Scientist: The target is NTP pyrophosphohydrolase from Burkholderia: MKERATVLCRRGDRILLVARLHARWALPGGRPKPGESLSDAARRELAEETGLVCRNLRYLFRAAGKHKLHHVFLADLDAHAIARPSREIAHCAWFDRLVIASIDCSNPTPAIVELALDMTRIAPPVTFMIHVEAA

The starting nanobody, numbered sequentially along its chain, is: EVQLVESGGGVVQPGGSLRLSCAASGSTFILLSVYWYRQAAGIERELIATILGSGTRMYVDSVKGRFTISRDNSENTMYLQMNSLRAEDTGLYYCAAILLLGGEWRAYWGQGTLVTVSS

The predicted pose of the binder on its target:
């Protein structure tokens, strides 16, 4: 299973998503380069795809989808930072939980987002491994 | 007001099965997602399974393949089917739900139901 650094940028109840032209929405991120840590890959991919530079990253959990193991990081951003699509990314936008259900997202993006948002209202997350199944 | 009540806990031998229920009642609400947590003595509550509003199910490693989460929206009841139980599954099992009530997302917890796995 391929490992991916996957980045959550949160503003209240909204999460930043990105999309390539004609592609489904996904969380920013990508595979680490040889010798690169997952946290360094998270910072690099966020900057490359959106122009955002985070002050801190916090590891939240791992989520195993069908083809990828997502290492999910929460990015600490300046409150006024503006995401701008860059490189192969054509679109960046902020979505809330209800909107995520109505847009065309890659799997397991909606599940990762819903879990992360719900945990702001339930017990704080403990680092854990979770496996996503189809509905 | 909204209440969640767990039931179905009890004493069972290793390898046995139990089915936990979590019934939601009270004010008019929309059920968005359901979480099952468990707490062993002296340990913090741990997430074990969830079913989201979309129907997507997620499990942690320690229960995957043994536990199944489900829900019946016509009864506002959520279930955790626990098979191949082990001594390490002993603990207090809680449901938590995210509800849309009056345009707001709110979390509710049940009081827990005790599961004891022993010979």
């Amino acid at each position: 299973m391929k490992e991916r650094a996957t980045v959550l940028c949160r503003r209240g109840d909204r999460i930043l998503l990105v999309a390539r032209l004609h592609a489904r929405w996904a969380l920013p991120g990508g595979r680490p380069k040889p010798g690169e840590s997952l946290s360094d890959a998270a910072r690099r991919e966020l900057a490359e795809e959106t122009g955002l530079v985070c002050r801190n990253l916090r590891y939240l959990f791992r989520a195993a989808g069908k083809h990828k193991l997502h290492h999910v990081f929460l990015a600490d951003l300046d409150a006024h930072a503006i995401a701008r699509p860059s490189r192969e990314i054509a679109h960046c936008a902020w979505f809330d939980r209800l909107v995520i259900a109505s847009i065309d997202c890659s799997n397991p993006t909606p599940a990762i987002v819903e879990l992360a948002l719900d945990m702001t209202r339930i017990a704080p997350p403990v680092t854990f491994m979770i496996h996503v199944e189809a509905a | 007001e909204v209440q969640l009540v767990e039931s179905g806990g009890g004493v069972v031998q290793p390898g046995g099965s139990l089915r936990l229920s979590c019934a939601a009642s009270g004010s008019t609400f929309i059920l968005l997602s359901v979480y099952w947590y468990r707490q062993a003595a002296g340990i913090e509550r741990e997430l074990i399974a969830t079913i989201l509003g979309s129907g997507t199910r997620m499990y942690v490693d320690s229960v995957k393949g043994r536990f199944t989460i489900s829900r019946d929206n016509s009864e506002n009841t959520m279930y955790l089917q626990m098979n191949s139980l082990r001594a390490e599954d002993t603990g207090l099992y809680y449901c938590a739900a995210i509800l849309l009530l009056g345009g707001e997302w709110r979390a509710y917890w049940g009081q827990g139901t005790l599961v004891t796995v022993s010979s």

Colleague: All structures and binding outcomes here are computed predictions, not laboratory measurements.

Scientist: What does Y35D do in the binder's CDR1?

Colleague: It is predicted to destabilize the complex severely. Tyr35 lies against the target's helical residues Leu115, Asp118 and Ile122, and hydrogen-bonds to Asp118. With aspartate there, the binder cannot be placed reliably. The mutation probably strips away a nonpolar surface while bringing a negative charge toward Asp118. The starting design remains the current lead.

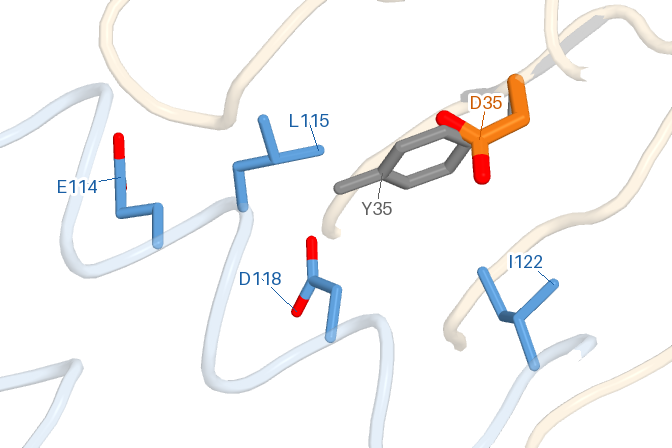
Y35D laid onto the earlier design's pose, with the old side chain gray, the new one orange, and target Glu114, Leu115, Asp118 and Ile122 blue. Only one of the repeated predictions is pictured each time, with dashes for its possible hydrogen bonds; the discussion ignores those that don't recur across predictions.

Scientist: And S33L, in the same loop?

Colleague: Predicted affinity falls sharply. The small hydroxyl of Ser33 hydrogen-bonds to both Arg97 and Asp118 of the target. The variant has no dependable bound arrangement, but a leucine side chain can make neither bond, and its greasy bulk probably sits badly between two charged residues.

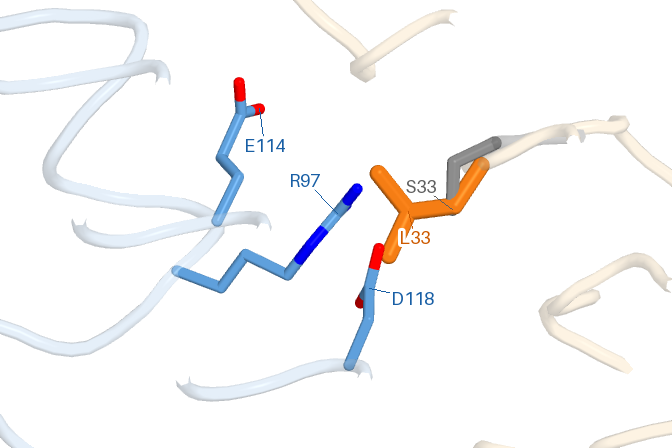
S33L laid onto the earlier design's pose, beside target Arg97, Glu114 and Asp118.

Scientist: How does I98R fare in CDR3?

Colleague: That variant is a far poorer predicted binder. Ile98 rests against target Asp118 and Ile122. Arginine might seem a partner for the aspartate, yet no trustworthy complex emerges. A long, charged side chain may fit poorly where a compact, nonpolar one sits, especially with target Arg121 nearby.

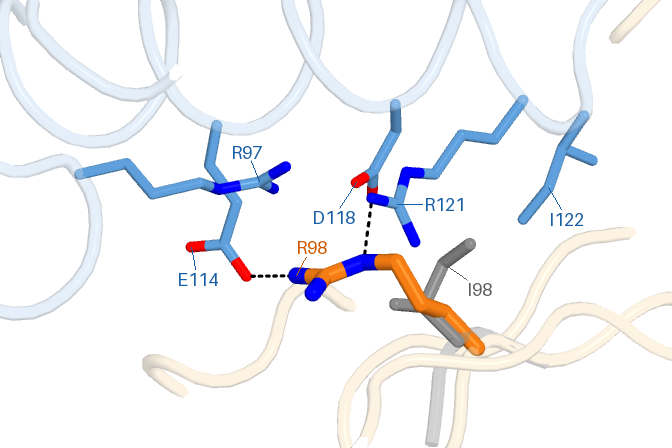
I98R with target Arg97, Asp118, Arg121 and Ile122.

Scientist: What about R106E, further along CDR3?

Colleague: It is predicted to bind more tightly, and becomes the current lead. Arg106 has no lasting contact with the target, whereas Glu106 forms a salt bridge to target Arg121. Reversing the charge plausibly turns repulsion into attraction. Elsewhere, the binder's Ser54 gains a backbone hydrogen bond to target Glu114, and its Trp105 now meets target Leu117.

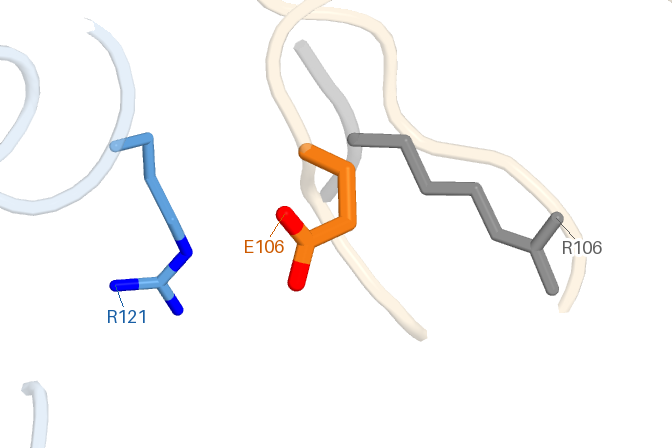
R106E beside target Arg121.

Scientist: With R106E carried forward, what does L99V do?

Colleague: Predicted affinity is essentially unchanged. Neither leucine nor valine at this CDR3 position touches the target consistently, which probably explains the tolerance. Other contacts shift: binder Glu44 reaches target Pro125, for example, while binder Ser33 loses its hydrogen bond to target Arg97. The current lead keeps Leu99.

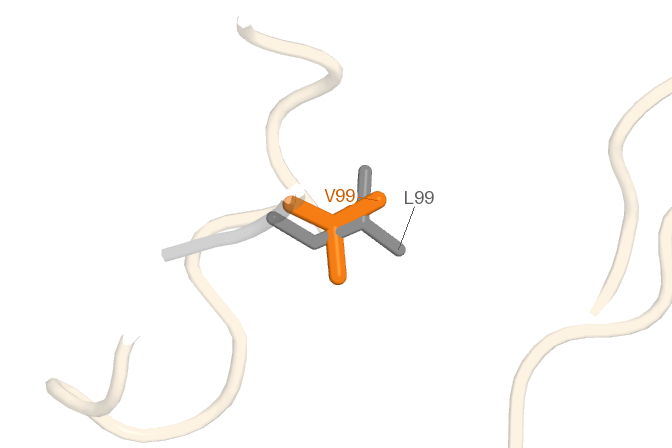
L99V, with no target residue close enough to be drawn.

Scientist: And R57K in CDR2?

Colleague: It is predicted to bind about as tightly, and is not adopted. Arg57 touches target Glu133 and makes both a salt bridge and a backbone-to-backbone hydrogen bond with it. Lysine keeps the contact and the backbone bond but loses the salt bridge, suggesting that this charge pair contributes little.

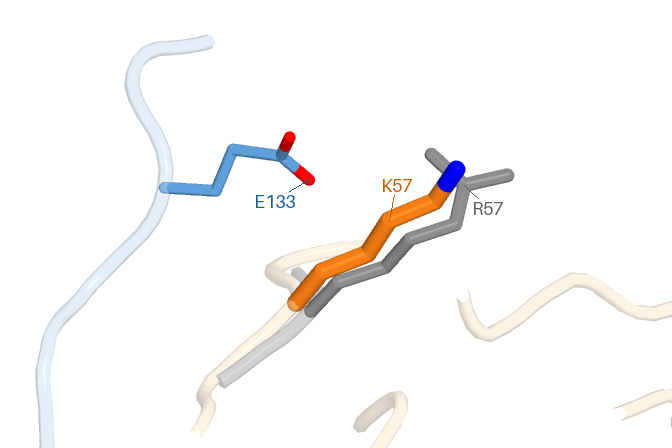
R57K beside target Glu133.

Scientist: Back in CDR1, what happens with S33K?

Colleague: The mutation is predicted to destabilize the complex greatly. In place of serine's hydrogen bonds to target Arg97 and Asp118, lysine makes salt bridges to Glu114 and Asp118, but also brings its positive charge close to Arg97. Binder Ser54 loses its hydrogen bonding to Glu114, and binder Thr56 leaves target Ala111. Taken with leucine, this suggests a site that needs a small polar side chain, even when a longer one can pair with nearby charges.

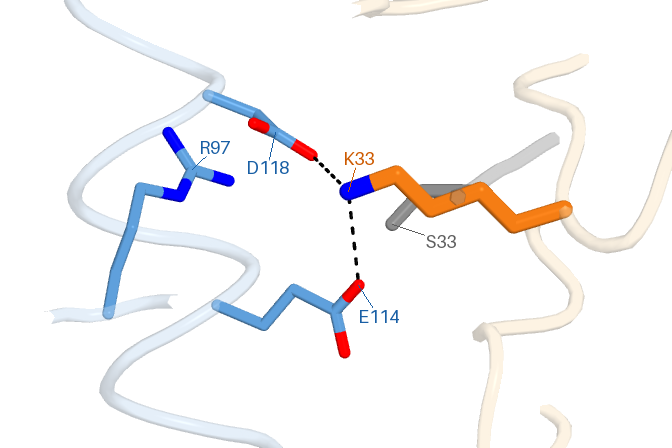
S33K among target Arg97, Glu114 and Asp118.

Scientist: How does Y35R compare with the current lead?

Colleague: It is predicted to bind far more weakly. Arginine could in principle pair with target Asp118, but the variant has no reliable placement. Since both charges fare badly here, the likely requirement is what tyrosine combines: a ring to cover target Leu115 and Ile122, and a hydroxyl for Asp118.

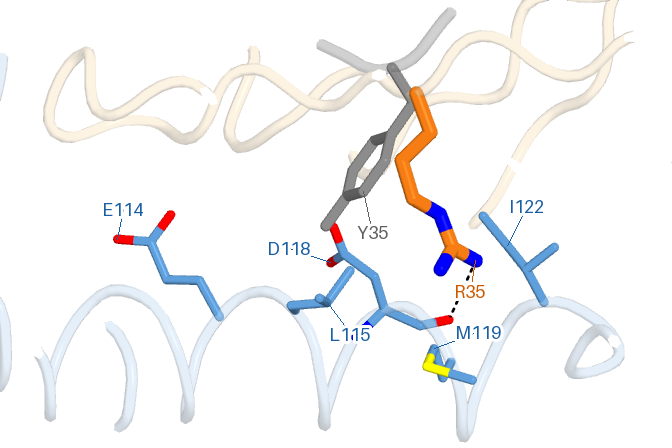
Y35R with target Leu115, Asp118, Met119 and Ile122.

Scientist: What does M58F do in CDR2?

Colleague: Predicted affinity falls. Met58 fits against the target's helical Leu115 and its strand residues Ile130 and Val132. Phenylalanine keeps Leu115 and Ile130 but trades Val132 for Phe128, and the neighbouring binder Arg57 loses its contacts with target Glu133. The rigid ring may disturb how CDR2 lies along the strand.

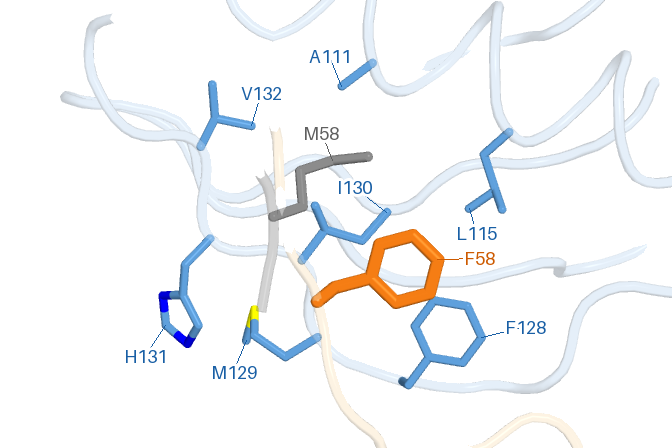
M58F with target Leu115, Phe128, Ile130 and Val132.

Scientist: And R57S, next door?

Colleague: Predicted affinity holds about level, so the current lead stands. Of arginine's interactions with target Glu133, serine retains only the bond between backbones. Binder Tyr59 now touches Glu133, while binder Trp105 loses its backbone hydrogen bond to target Arg121. A long, positive side chain seems unnecessary at 57.

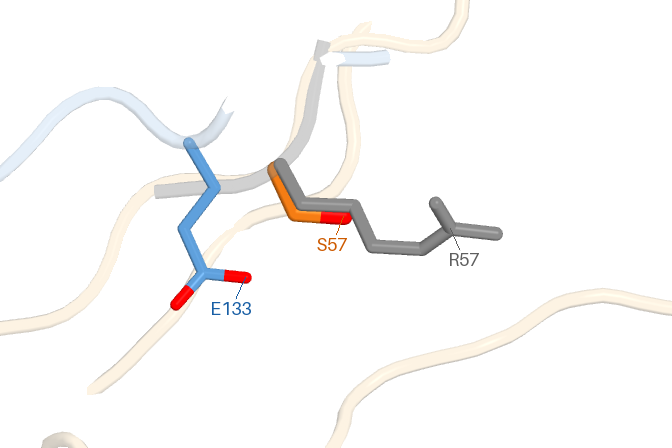
R57S beside target Glu133.

Scientist: What is the outcome for I98H in CDR3?

Colleague: Predicted affinity falls steeply. As with arginine, there is no credible bound structure from which to read new contacts. Histidine is flat and polar, and both results suggest that the spot beside target Asp118 and Ile122 prefers isoleucine's aliphatic shape.

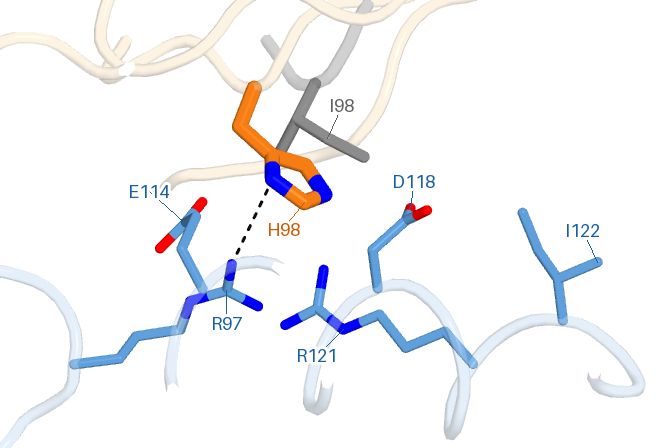
I98H with target Arg97, Asp118, Arg121 and Ile122.

Scientist: How about W105Q, also in CDR3?

Colleague: It is a comparable predicted binder, and is not carried forward. Trp105 spreads across target Asp13, Arg97, Leu98, Leu117 and Arg121. Glutamine keeps the contact and backbone hydrogen bond with Arg121, and hydrogen-bonds to Arg97. Binder Glu106 loses its salt bridge, while binder Leu47, Tyr59 and Ile98 gain contacts with target Ile130, Glu133 and Arg121, respectively. These gains may offset the losses, so a broad footprint need not make a residue essential.

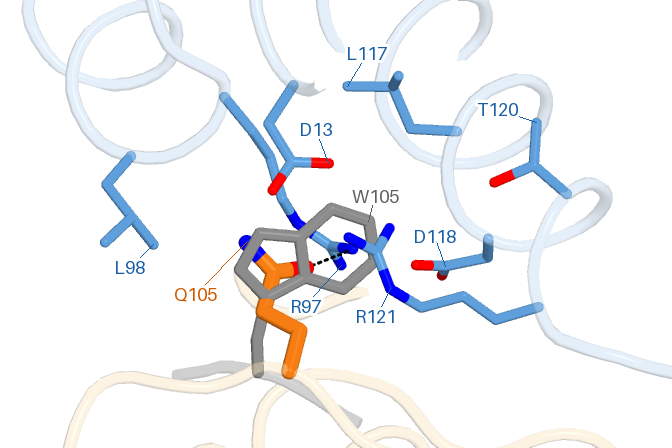
W105Q with target Asp13, Arg97, Leu98, Leu117 and Arg121.

Scientist: What does M58H give?

Colleague: A much poorer predicted binder. Histidine still touches target Ile130 and Val132 and adds a hydrogen bond to the backbone of His131, but it loses Leu115. Binder Arg57 again parts from target Glu133. A polar ring probably suits these nonpolar surroundings too poorly for the new bond to compensate.

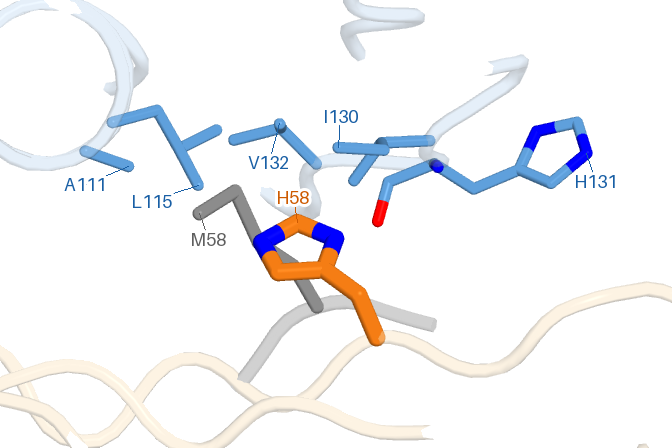
M58H with target Leu115, Ile130, His131 and Val132.

Scientist: And M58A?

Colleague: It is predicted to stabilize the complex, making M58A/R106E the current lead. Alanine gives up methionine's contact with target Leu115 but still reaches Ile130 and Val132. Binder Leu52 takes over Leu115, binder Tyr59 meets target Glu133, and binder Glu44 meets target Pro125. My inference is that a methyl group is enough for the strand and lets the surrounding surfaces settle together.

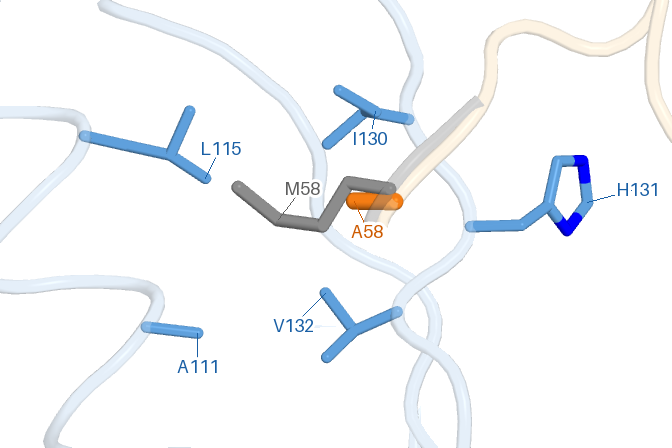
M58A with target Leu115, Ile130 and Val132.

Scientist: From that design, what does A58L do?

Colleague: The variant is predicted to bind much more weakly. Leucine touches target Ile130 and Val132 just as alanine does, but the binder's Glu44, Leu52 and Ile98 lose target Pro125, Leu115 and Arg121, respectively. New contacts, including a salt bridge from binder Lys64 to target Glu133, do not make up the difference. Leucine's branched bulk may prop the surfaces apart.

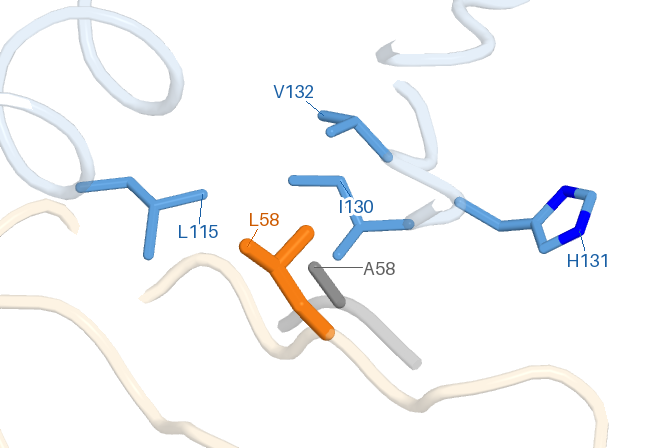
A58L with target Leu115, Ile130, His131 and Val132.

Scientist: What about A58T?

Colleague: Predicted affinity falls, though less than with leucine. Threonine also keeps target Ile130 and Val132, and the same contacts with Pro125, Leu115 and Arg121 disappear. Even a modest branch may crowd this position, and the hydroxyl gains no hydrogen bond to the target in return.

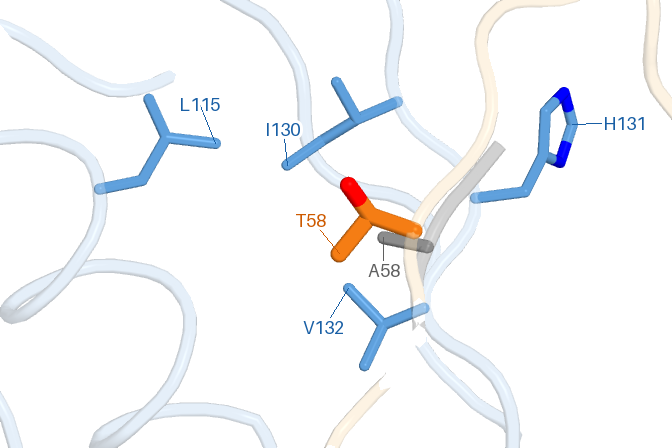
A58T beside target Leu115, Ile130, His131 and Val132.

Scientist: And A58V?

Colleague: That mutation is predicted to destabilize the complex, so Ala58 stays. Valine retains target Ile130 but loses Val132. Binder Glu44 and Leu52 again lose their partners, and binder Trp105 loses a hydrogen bond to target Asp13, although binder Asp61 gains target Met129. Valine is a nonpolar near match for threonine, so their similar outcomes point to shape more than polarity.

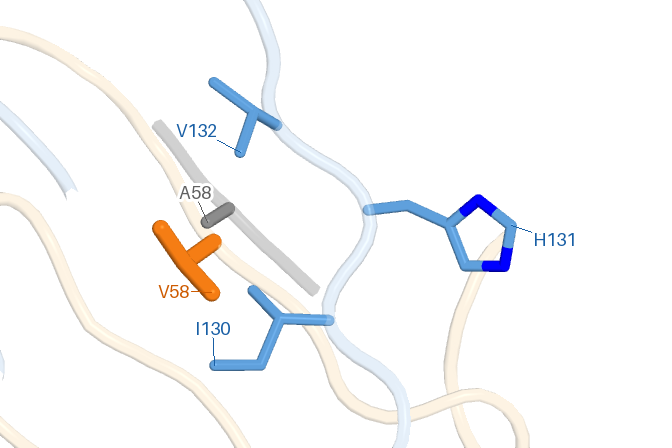
A58V with target Ile130, His131 and Val132.

Scientist: How does R57E fare?

Colleague: Predicted affinity hardly moves, and the current lead is retained. Here Arg57 makes only its backbone bond to target Glu133, while glutamate loses that and merely grazes His131. Binder Val60 gains target Ile130, as binder Tyr59 and Ile98 lose target Glu133 and Arg121. The contacts don't clearly explain the tolerance, but even the backbone bond at 57 appears dispensable.

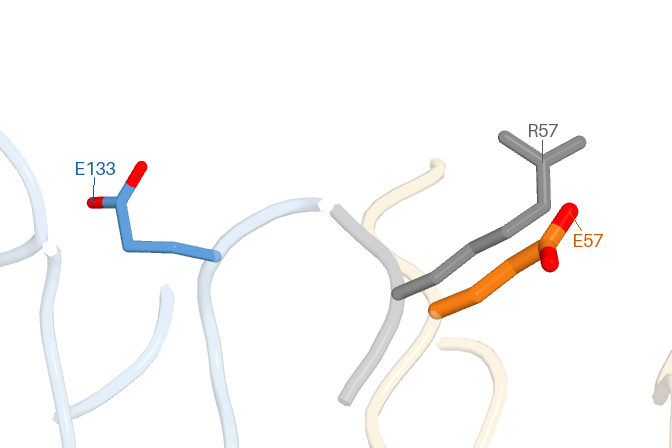
R57E beside target Glu133.

Scientist: Which design comes out best overall?

Colleague: M58A/R106E, a far better predicted binder than the start, with a confidently modelled interface. Its sequence is: EVQLVESGGGVVQPGGSLRLSCAASGSTFILLSVYWYRQAAGIERELIATILGSGTRAYVDSVKGRFTISRDNSENTMYLQMNSLRAEDTGLYYCAAILLLGGEWEAYWGQGTLVTVSS

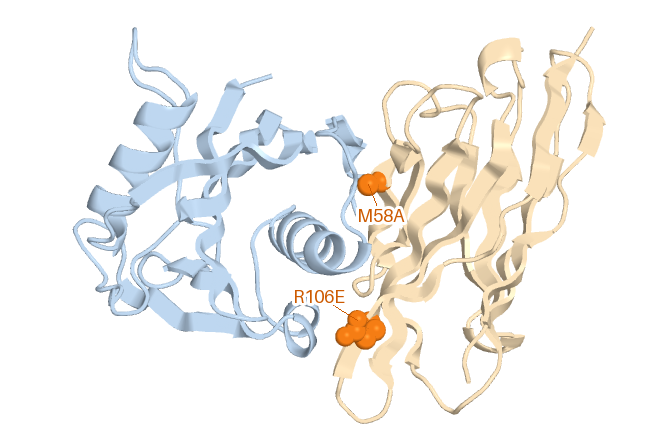
The whole final complex, with the target pale blue, the binder pale orange and the M58A/R106E side chains as orange spheres.

Scientist: So what does this target want from a binder?

Colleague: The predictions favor a close fit along two neighbouring surfaces. On the helical face around target Asp118 and Ile122, they favor the binder's small, polar Ser33, its aromatic, hydrogen-bonding Tyr35 and its aliphatic Ile98. Every replacement tried at those positions sharply lowers predicted affinity, including positive residues that look like natural partners for Asp118. Charge matching is favored at binder position 106, where glutamate pairs with target Arg121.

Along the target's strand, binder Tyr59 bonds backbone to backbone with His131, and position 58 faces the target's Ile130 and Val132. The predictions favor alanine at 58. Flexible methionine is accommodated less well, and rings and branched side chains are best avoided, apparently because they disturb contacts elsewhere.

Binder positions 57, 99 and 105 tolerate the substitutions tried, so they appear to offer more freedom. Overall, the predictions favor keeping Ser33, Tyr35 and Ile98, with a small side chain at 58 and an acidic one at 106.